Exploring a nanobody's interface with a RelE/ParE family toxin

The target is a type II toxin-antitoxin system RelE/ParE family toxin from Inquilinus.

Target sequence: MPPAQQNLAEIVGYIATDNSVAVAYEVHGEITGQVDHLRDNPYLGRLGRIRGTRELVINRTPYIAAYRIVGDVVQVIRVQHGAQRWPRRF

Starting nanobody, numbered sequentially along the chain: QVQLVESGGGSVQAGGSLRLSCVASGDLSSNAVYGWFRQAPGKEREGVAALFSGIGIAYYADSVKGRFTVSLDNAKNTVYLQMNSLKPEDTALYYCAAADYAGGSISSVSSYDYWGQGTQVTVSA

Computed backbone of the complex, before any changes:
Amino acid sequence: MPPAQQNLAEIVGYIATDNSVAVAYEVHGEITGQVDHLRDNPYLGRLGRIRGTRELVINRTPYIAAYRIVGDVVQVIRVQHGAQRWPRRF
Amino acid sequence: QVQLVESGGGSVQAGGSLRLSCVASGDLSSNAVYGWFRQAPGKEREGVAALFSGIGIAYYADSVKGRFTVSLDNAKNTVYLQMNSLKPEDTALYYCAAADYAGGSISSVSSYDYWGQGTQVTVSA
């Protein structure tokens, strides 16, 4: 499983246990829906904390998607809570 | 009305494998959540694994991560629990559960509307 998909599954599982299944579904939908917009608008996210990356703040959630643009392709690297410590490099 | 029927339980030596099946009949939504629970003698029923059928994401209790896998065959309306590297501590009555929409925690018994009668798993040392 790609790392970003693993991050998403961990987030959904955490919310489902700590809060509810319903909220987990809602957050999953927000993350996947907003990340999907990068296909047509790859520069929507801000310049990332890590060189060569960008960050999309996922509205209505505390999560941020880190991604990079390689040619015509957007590669989502990680989805992470905005308050969590970020690595120095990917 | 939804009915759930478990099968596949039995006795196995430690380190062995079993696959449990849960056949669902009736109308569940495309966003139904399926859960596997277990209850050992003298203990409370505990959540083991769950599947968000609408998005294909699985949840696992820490005690079974890496050893158990939940999956769904939509064509057969059957949820599976593949149990590998079984330990004596896994000995319990295993239940399949389902909910159309759950306002509560995925690991909470009260979040699930439909329950099977259970299938016994016994793991000998």

All structures and binding changes described here are computed predictions, not experimental observations.

1. Is A102F+G103E, in the binder's CDR3 loop, worth making? Prediction: probably not; binding is expected to fall. In the starting design, A102 rests against target V21 and shares a backbone hydrogen bond with target A22, while G103 grazes target S20. The variant cannot be placed reliably on the target. This stretch may have little room for large side chains, though the two replacements cannot be judged separately. The starting design remains the reference, meaning the best design so far.

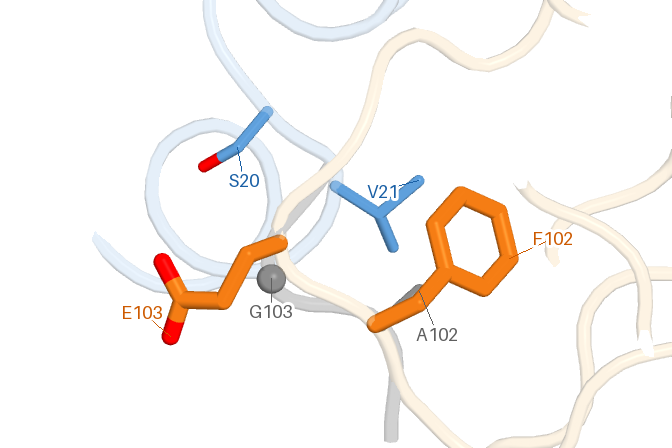
A102F+G103E near target S20 and V21, with old side chains in gray, new ones in orange and target residues in blue. Dashes in these pictures mark polar contacts in a single prediction; the text goes by what most predictions agree on, which may be fewer bonds.

2. Does F52W+I55S, in CDR2, damage the interface? Prediction: yes, binding likely suffers badly. Binder F52 covers a hydrophobic patch made of target V12, A16, V21, A24 and Y25, and I55 leans on target Y25 and H28. No dependable bound structure emerges for the variant. Tryptophan may be too large for the patch, and serine offers little of isoleucine's nonpolar surface. Neither is kept.

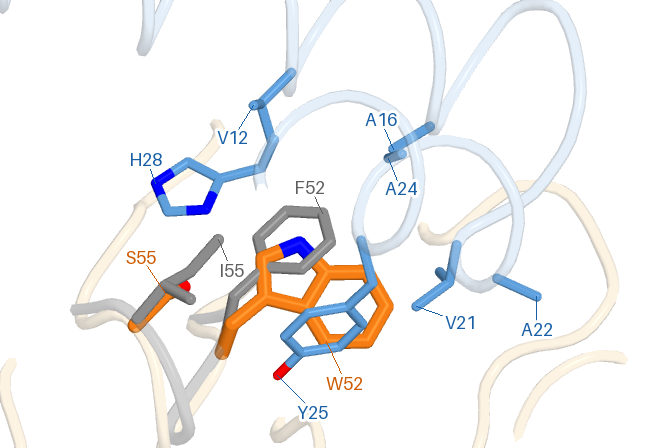
F52W+I55S laid onto the earlier design's pose, with target V12, A16, V21, Y25 and H28 among the residues drawn.

3. How does Y59W+A102G+I106V measure up against the reference? Prediction: it probably outperforms it. In CDR2, W59 keeps the tyrosine's contact with target G13 and adds a hydrogen bond to target T17. In CDR3, G102 gives up packing against target V21 but retains the backbone bond to target A22. V106, like isoleucine, bonds to the backbone of target A16 and sits against A16 and V21. Binder F52 loses touch with target A24. The added hydrogen bond is a plausible source of the gain, but this step does not isolate it. All three replacements carry forward.

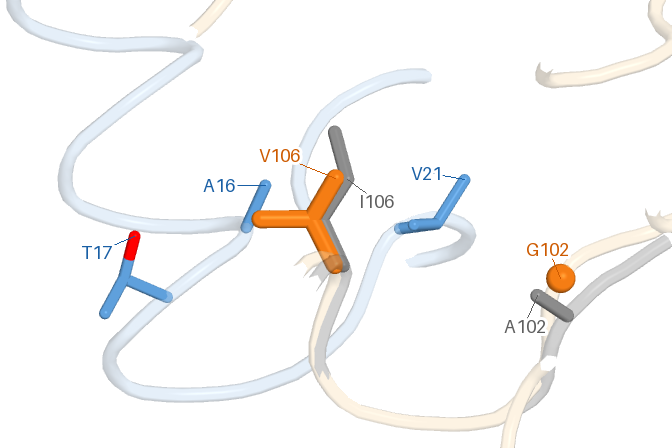
A102G+I106V beside target A16, T17 and V21.

4. Which binds the target more tightly, the G54F variant or the reference? Prediction: the reference is expected to, so it stays. The backbone of G54, in CDR2, forms a hydrogen bond to target Y25. Phenylalanine lies against that tyrosine, but the bond disappears. Glycine can adopt backbone angles that other residues find costly, and the loop may need that freedom here.

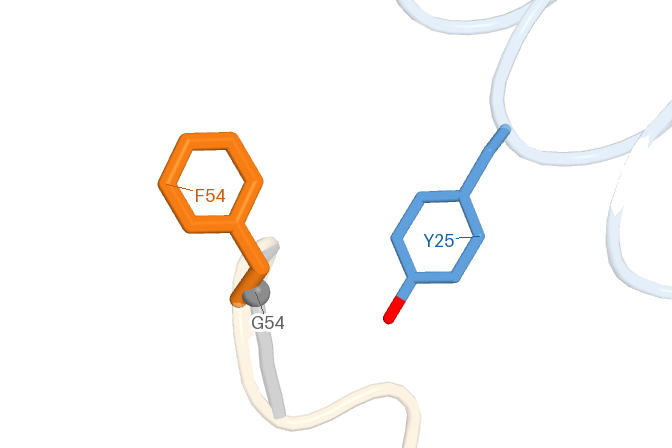
G54F beside target Y25.

5. How does the F52Y variant bind compared with the reference? Prediction: far more weakly, as modelled. Binder F52 nestles among target V12, A16, V21 and Y25, whereas the tyrosine version finds no convincing fit. The only addition is a hydroxyl group, which suggests that this nonpolar patch has either no room or no hydrogen-bonding partner for it. F52 stays.

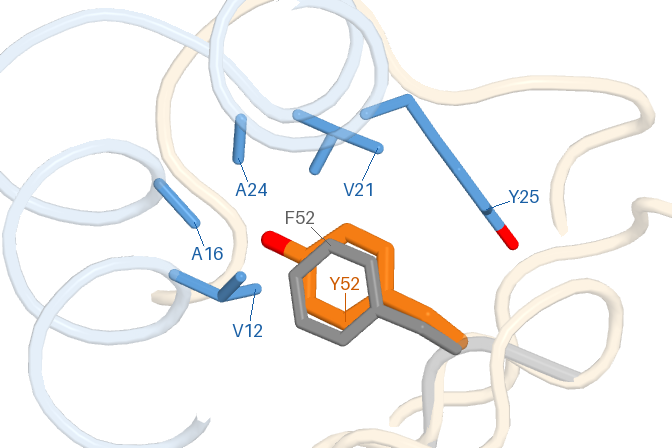
F52Y overlaid on the earlier design's pose, with target V12, A16, V21, A24 and Y25.

6. Is S53P, in CDR2, worth a try? Prediction: probably, yes; a gain in binding is expected. Serine and proline both only brush target Y25, so direct contact explains little. Nearby, a backbone hydrogen bond to Y25 passes from binder N31 to binder A32. Proline restricts the backbone and may hold the loop in a useful shape between F52 and G54. P53 joins the reference.

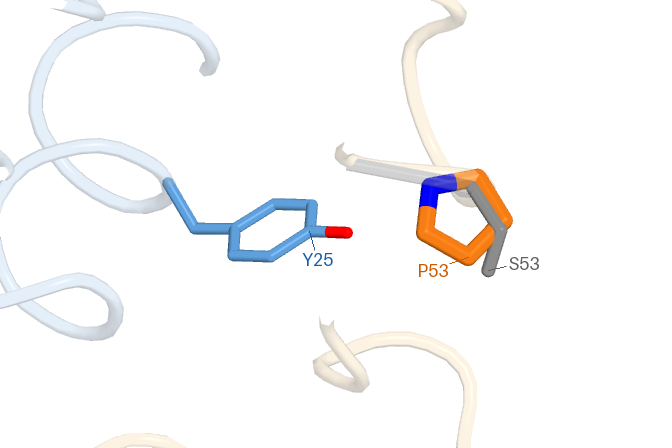
S53P beside target Y25.

7. Does W59N+S105I harm the interface? Prediction: yes, binding likely drops sharply. In the reference, W59 touches target G13 and hydrogen-bonds to target T17, while S105, in CDR3, bonds to the backbone of that same threonine. The variant's position on the target is uncertain. Asparagine lacks tryptophan's reach and broad face, and isoleucine has no hydroxyl, so either could contribute. Both are dropped.

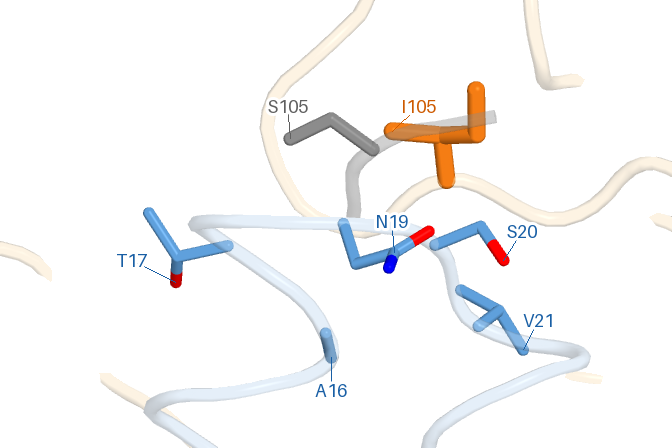
S105I placed on the earlier design's pose, with target A16, T17, N19, S20 and V21.

8. How does P53I+I57E+G102V fare against the reference? Prediction: it probably underperforms by a wide margin. Beforehand, binder P53 skims target Y25, I57 rests on target A9 and V12, and G102 bonds to the backbone of target A22. The new contacts cannot be assigned with confidence. A charged glutamate on a nonpolar helix face is one suspect, and branched side chains in place of proline and glycine may also distort the loops. The reference stands.

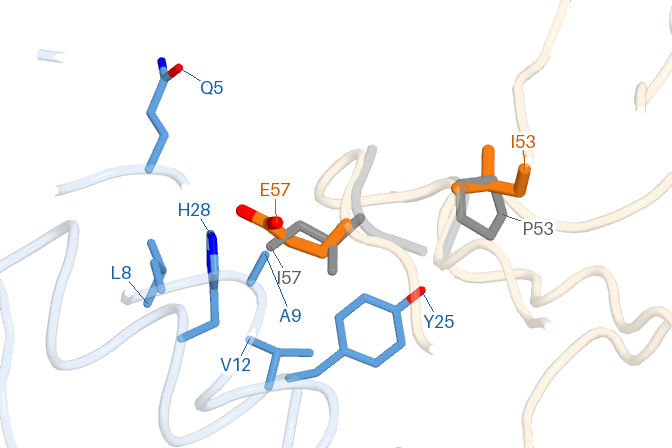
P53I+I57E with target Q5, L8, A9, V12, Y25 and H28.

9. Which holds the target more tightly, I57M+G103S or the reference? Prediction: neither; their computed binding looks equivalent. Binder M57 keeps the contacts with target A9 and V12 and extends to L8 and H28. S103, like glycine, hardly meets target S20. The extra packing brings no clear benefit, perhaps because a flexible methionine costs more to hold still. The reference is unchanged.

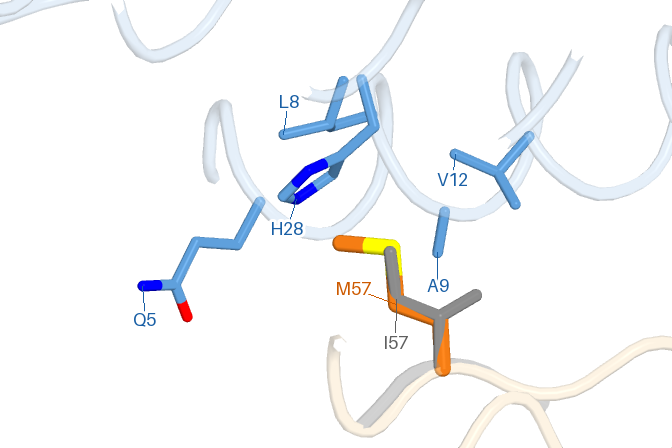
I57M among target Q5, L8, A9, V12 and H28.

10. How does N31F+Y101D bind relative to the reference? Prediction: more tightly, as computed. In CDR1, N31 has only glancing contact with target V21 and Y25, and F31 has no lasting contact at all. Position 101, in CDR3, has no steady target partner before or after. Binder V106 gains packing against target T17, but the contacts do not really explain the result; an indirect effect on loop shape is possible. Both replacements enter the reference.

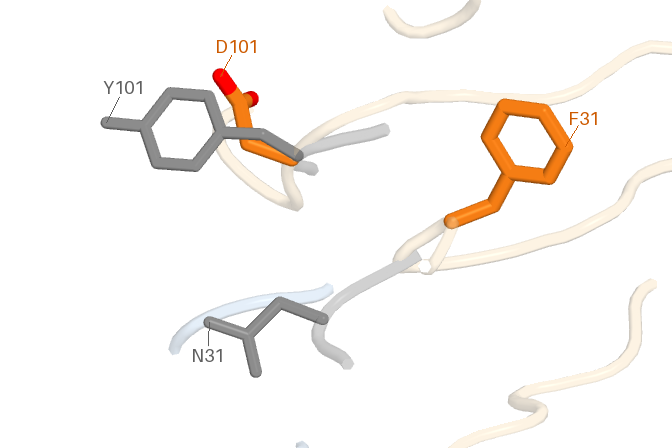
N31F+Y101D with the old binder laid onto the new pose and no target residue close enough to draw.

11. Would P53I+G104P be worthwhile? Prediction: probably not; binding is expected to fall steeply. Binder I53 gains a backbone hydrogen bond to target Y25. However, P104 loses glycine's backbone bond to target V21 and only skirts A16, N19, S20 and V21. Binder G102 also loses its backbone bonds to target V21 and A22, and W59 trades its bond to target T17 for packing. Proline has no backbone NH to donate, so it plausibly disrupts CDR3's pairing with the target, although P53I may share the blame. Neither is kept.

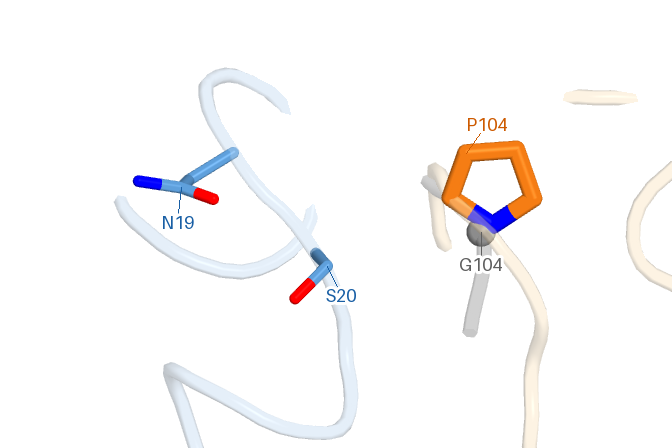
G104P near target N19 and S20.

12. Does S108D weaken the interface? Prediction: no, binding likely holds. Neither serine nor aspartate at this CDR3 position makes a persistent contact with the target, which probably explains why a new negative charge matters so little. With no clear gain, the reference keeps S108.

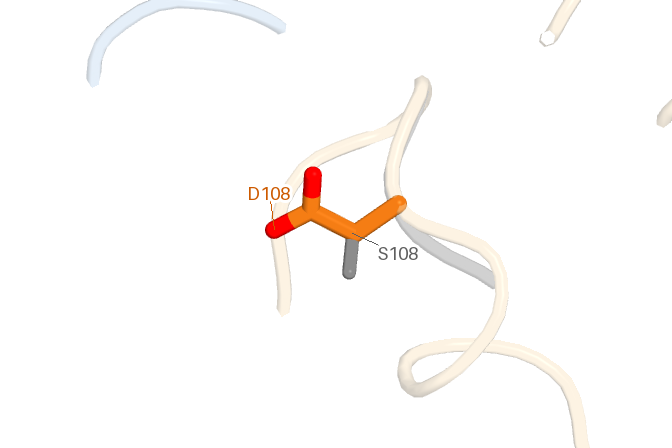
S108D, with no target residue near enough to show.

13. How does F31N+P53A compare with the reference? Prediction: it probably underperforms. The restored N31 lies against target Y25, and A53 makes a backbone hydrogen bond to it. Elsewhere, though, binder I55 loses contact with target V12, and V106 with target T17. Local gains may come at the expense of the wider fit. This step removes residues introduced in steps 6 and 10 without showing which matters more, and both F31 and P53 stay.

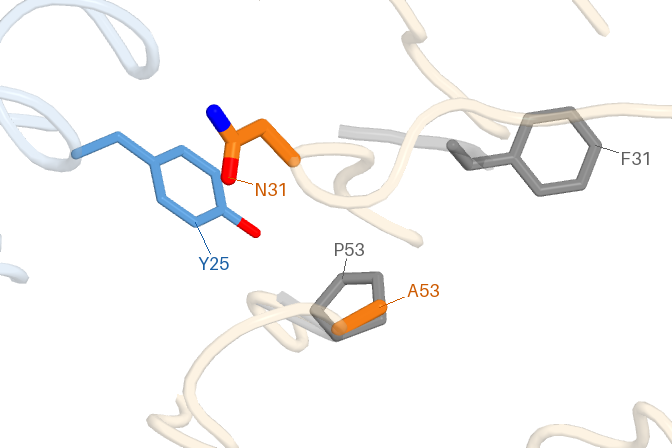
F31N+P53A beside target Y25.

14. Which is the tighter binder, S107Y or the reference? Prediction: neither; they are modelled as about equal. In CDR3, S107 just reaches target T17, while tyrosine settles against it. Binder I57 also picks up target L8. In exchange, W59 goes from hydrogen bonding to packing at T17, and S105 loses its bonds to the backbone of target A16 and T17. New packing seems to offset the lost polar contacts, and the replacement is not adopted.

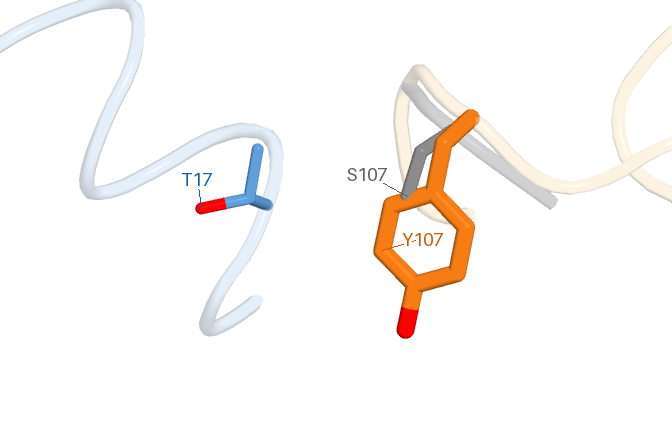
S107Y beside target T17.

15. How well does F52Y+P53T+S105A bind next to the reference? Prediction: much weaker binding is expected. These replacements alter the ring that covers target V12, A16, V21 and Y25, remove the neighboring proline, and delete the hydroxyl that bonds to target A16 and T17. No trustworthy complex results. F52Y alone is very costly in step 5 and could be enough here, so little can be concluded about the other two. All are discarded.

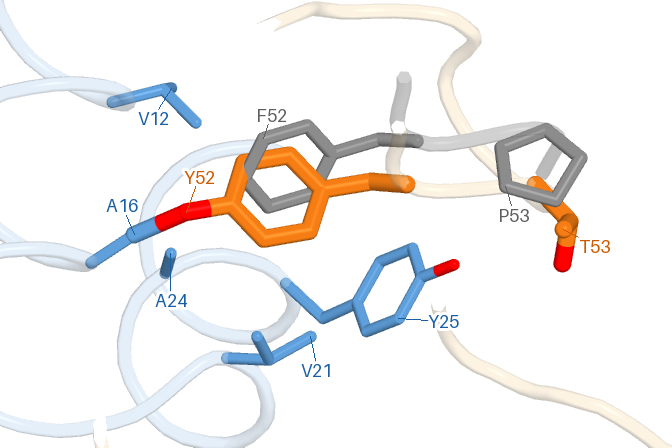
F52Y+P53T with target V12, A16, V21, A24 and Y25.

16. Is it worth changing CDR2 with F52V+P53F+G54L? Prediction: probably not; a large loss of binding is expected. In the reference, F52 covers the target's hydrophobic patch, P53 lightly touches target Y25, and G54 bonds to that tyrosine through its backbone. How the variant would sit is unresolved. Valine may underfill the patch, while two bulky neighbors may reshape the loop. The reference is retained.

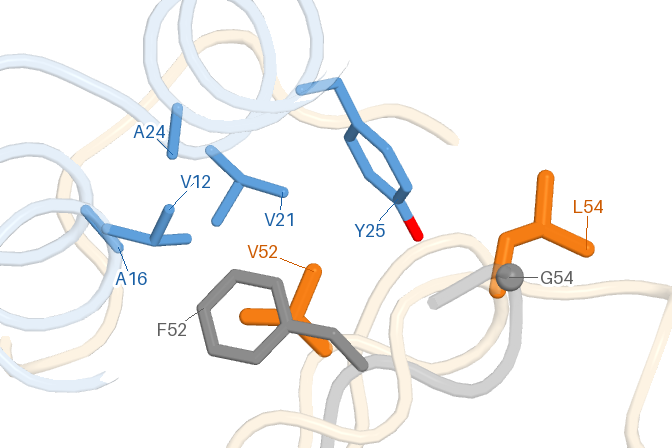
F52V+G54L with target V12, A16, V21, A24 and Y25.

17. Does A32S+G102Y+V106I hurt the interface? Prediction: yes, binding likely suffers. Binder S32 preserves the backbone bond to target Y25, and I106 matches valine's contacts with target A16, T17 and V21. Y102 adds packing against target A22 and Y25 and keeps the backbone bond to A22, but loses the one to V21. Binder F52 regains target A24, while V33 parts from target V21 and I55 from target V12. Bulk at 102 may shift the fit, in line with steps 1 and 8, though it is never tested alone. The replacements are set aside.

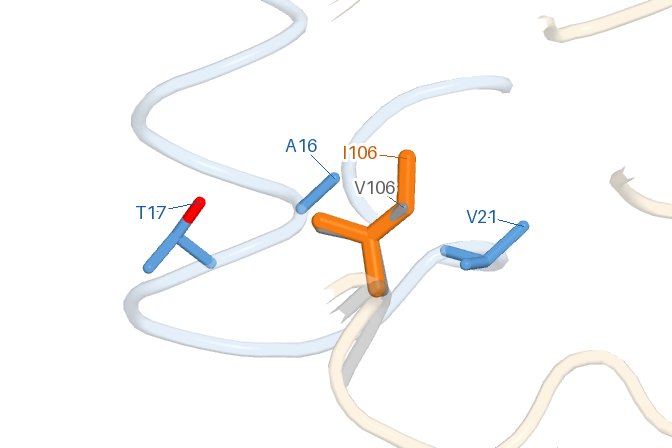
V106I beside target A16, T17 and V21.

18. How does S105F+V106M perform against the reference? Prediction: it probably falls far short. Binder F105 contacts target N19 but cannot make serine's bonds to the backbone of target A16 and T17. M106 keeps its backbone bond and packing at A16, yet exchanges target T17 and V21 for G13. Binder W59 loses its bond to T17 too. Step 14 tolerates losing the same hydrogen bonds, so the difference may be that packing around T17 and V21 is now lost as well. Neither replacement is kept.

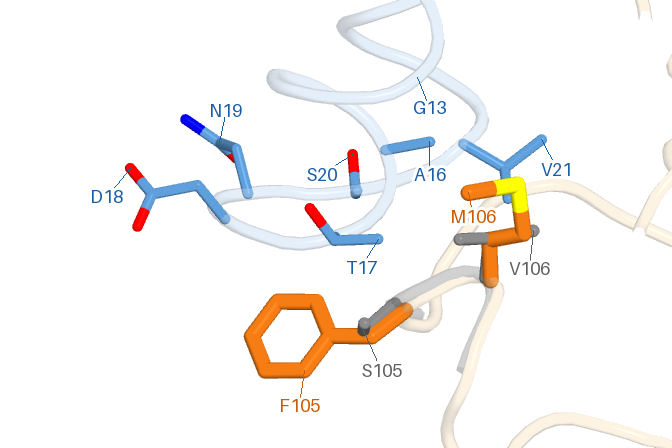
S105F+V106M with target G13 and the stretch from A16 to V21.

The best design overall is the reference from step 10, carrying N31F+S53P+Y59W+Y101D+A102G+I106V. It is predicted to bind far better than the starting nanobody, and its interface is modelled with moderate confidence.

Final sequence: QVQLVESGGGSVQAGGSLRLSCVASGDLSSFAVYGWFRQAPGKEREGVAALFPGIGIAWYADSVKGRFTVSLDNAKNTVYLQMNSLKPEDTALYYCAAADDGGGSVSSVSSYDYWGQGTQVTVSA

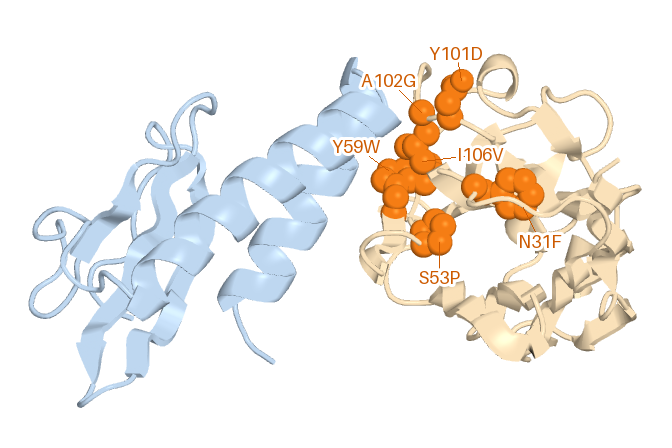
The whole final complex, with the target in pale blue, the binder in pale orange and the side chains that differ from the start as orange spheres.

The predictions favor a binder that covers the nonpolar face of this target's helices with closely fitting side chains. Binder F52 is the clearest preference, since even tyrosine fares badly there. Hydrophobic I55, I57 and V33 surround it, and methionine appears acceptable at 57. Proline at 53 and glycine at 54 each have support from a single replacement, and the backbones of G54 and A32 bond to target Y25.

In CDR3, the predictions favor compact residues that let the backbone pair with target A16, V21 and A22: glycine at 102 and 104, serine at 105 and valine at 106. Nearby, binder W59 supplies a broad ring over target G13 and a hydrogen bond to T17. These preferences come from combined replacements, as does the apparently indirect benefit of F31 and D101.

The changes to avoid are resizing F52 or making it more polar, and adding bulk at 54. On less direct evidence, the same goes for bulk at 102 or 105, proline at 104 and charge at 57. Positions 107 and 108 look more forgiving. Extra contact alone is no guide to better predicted binding, particularly when it displaces a backbone hydrogen bond.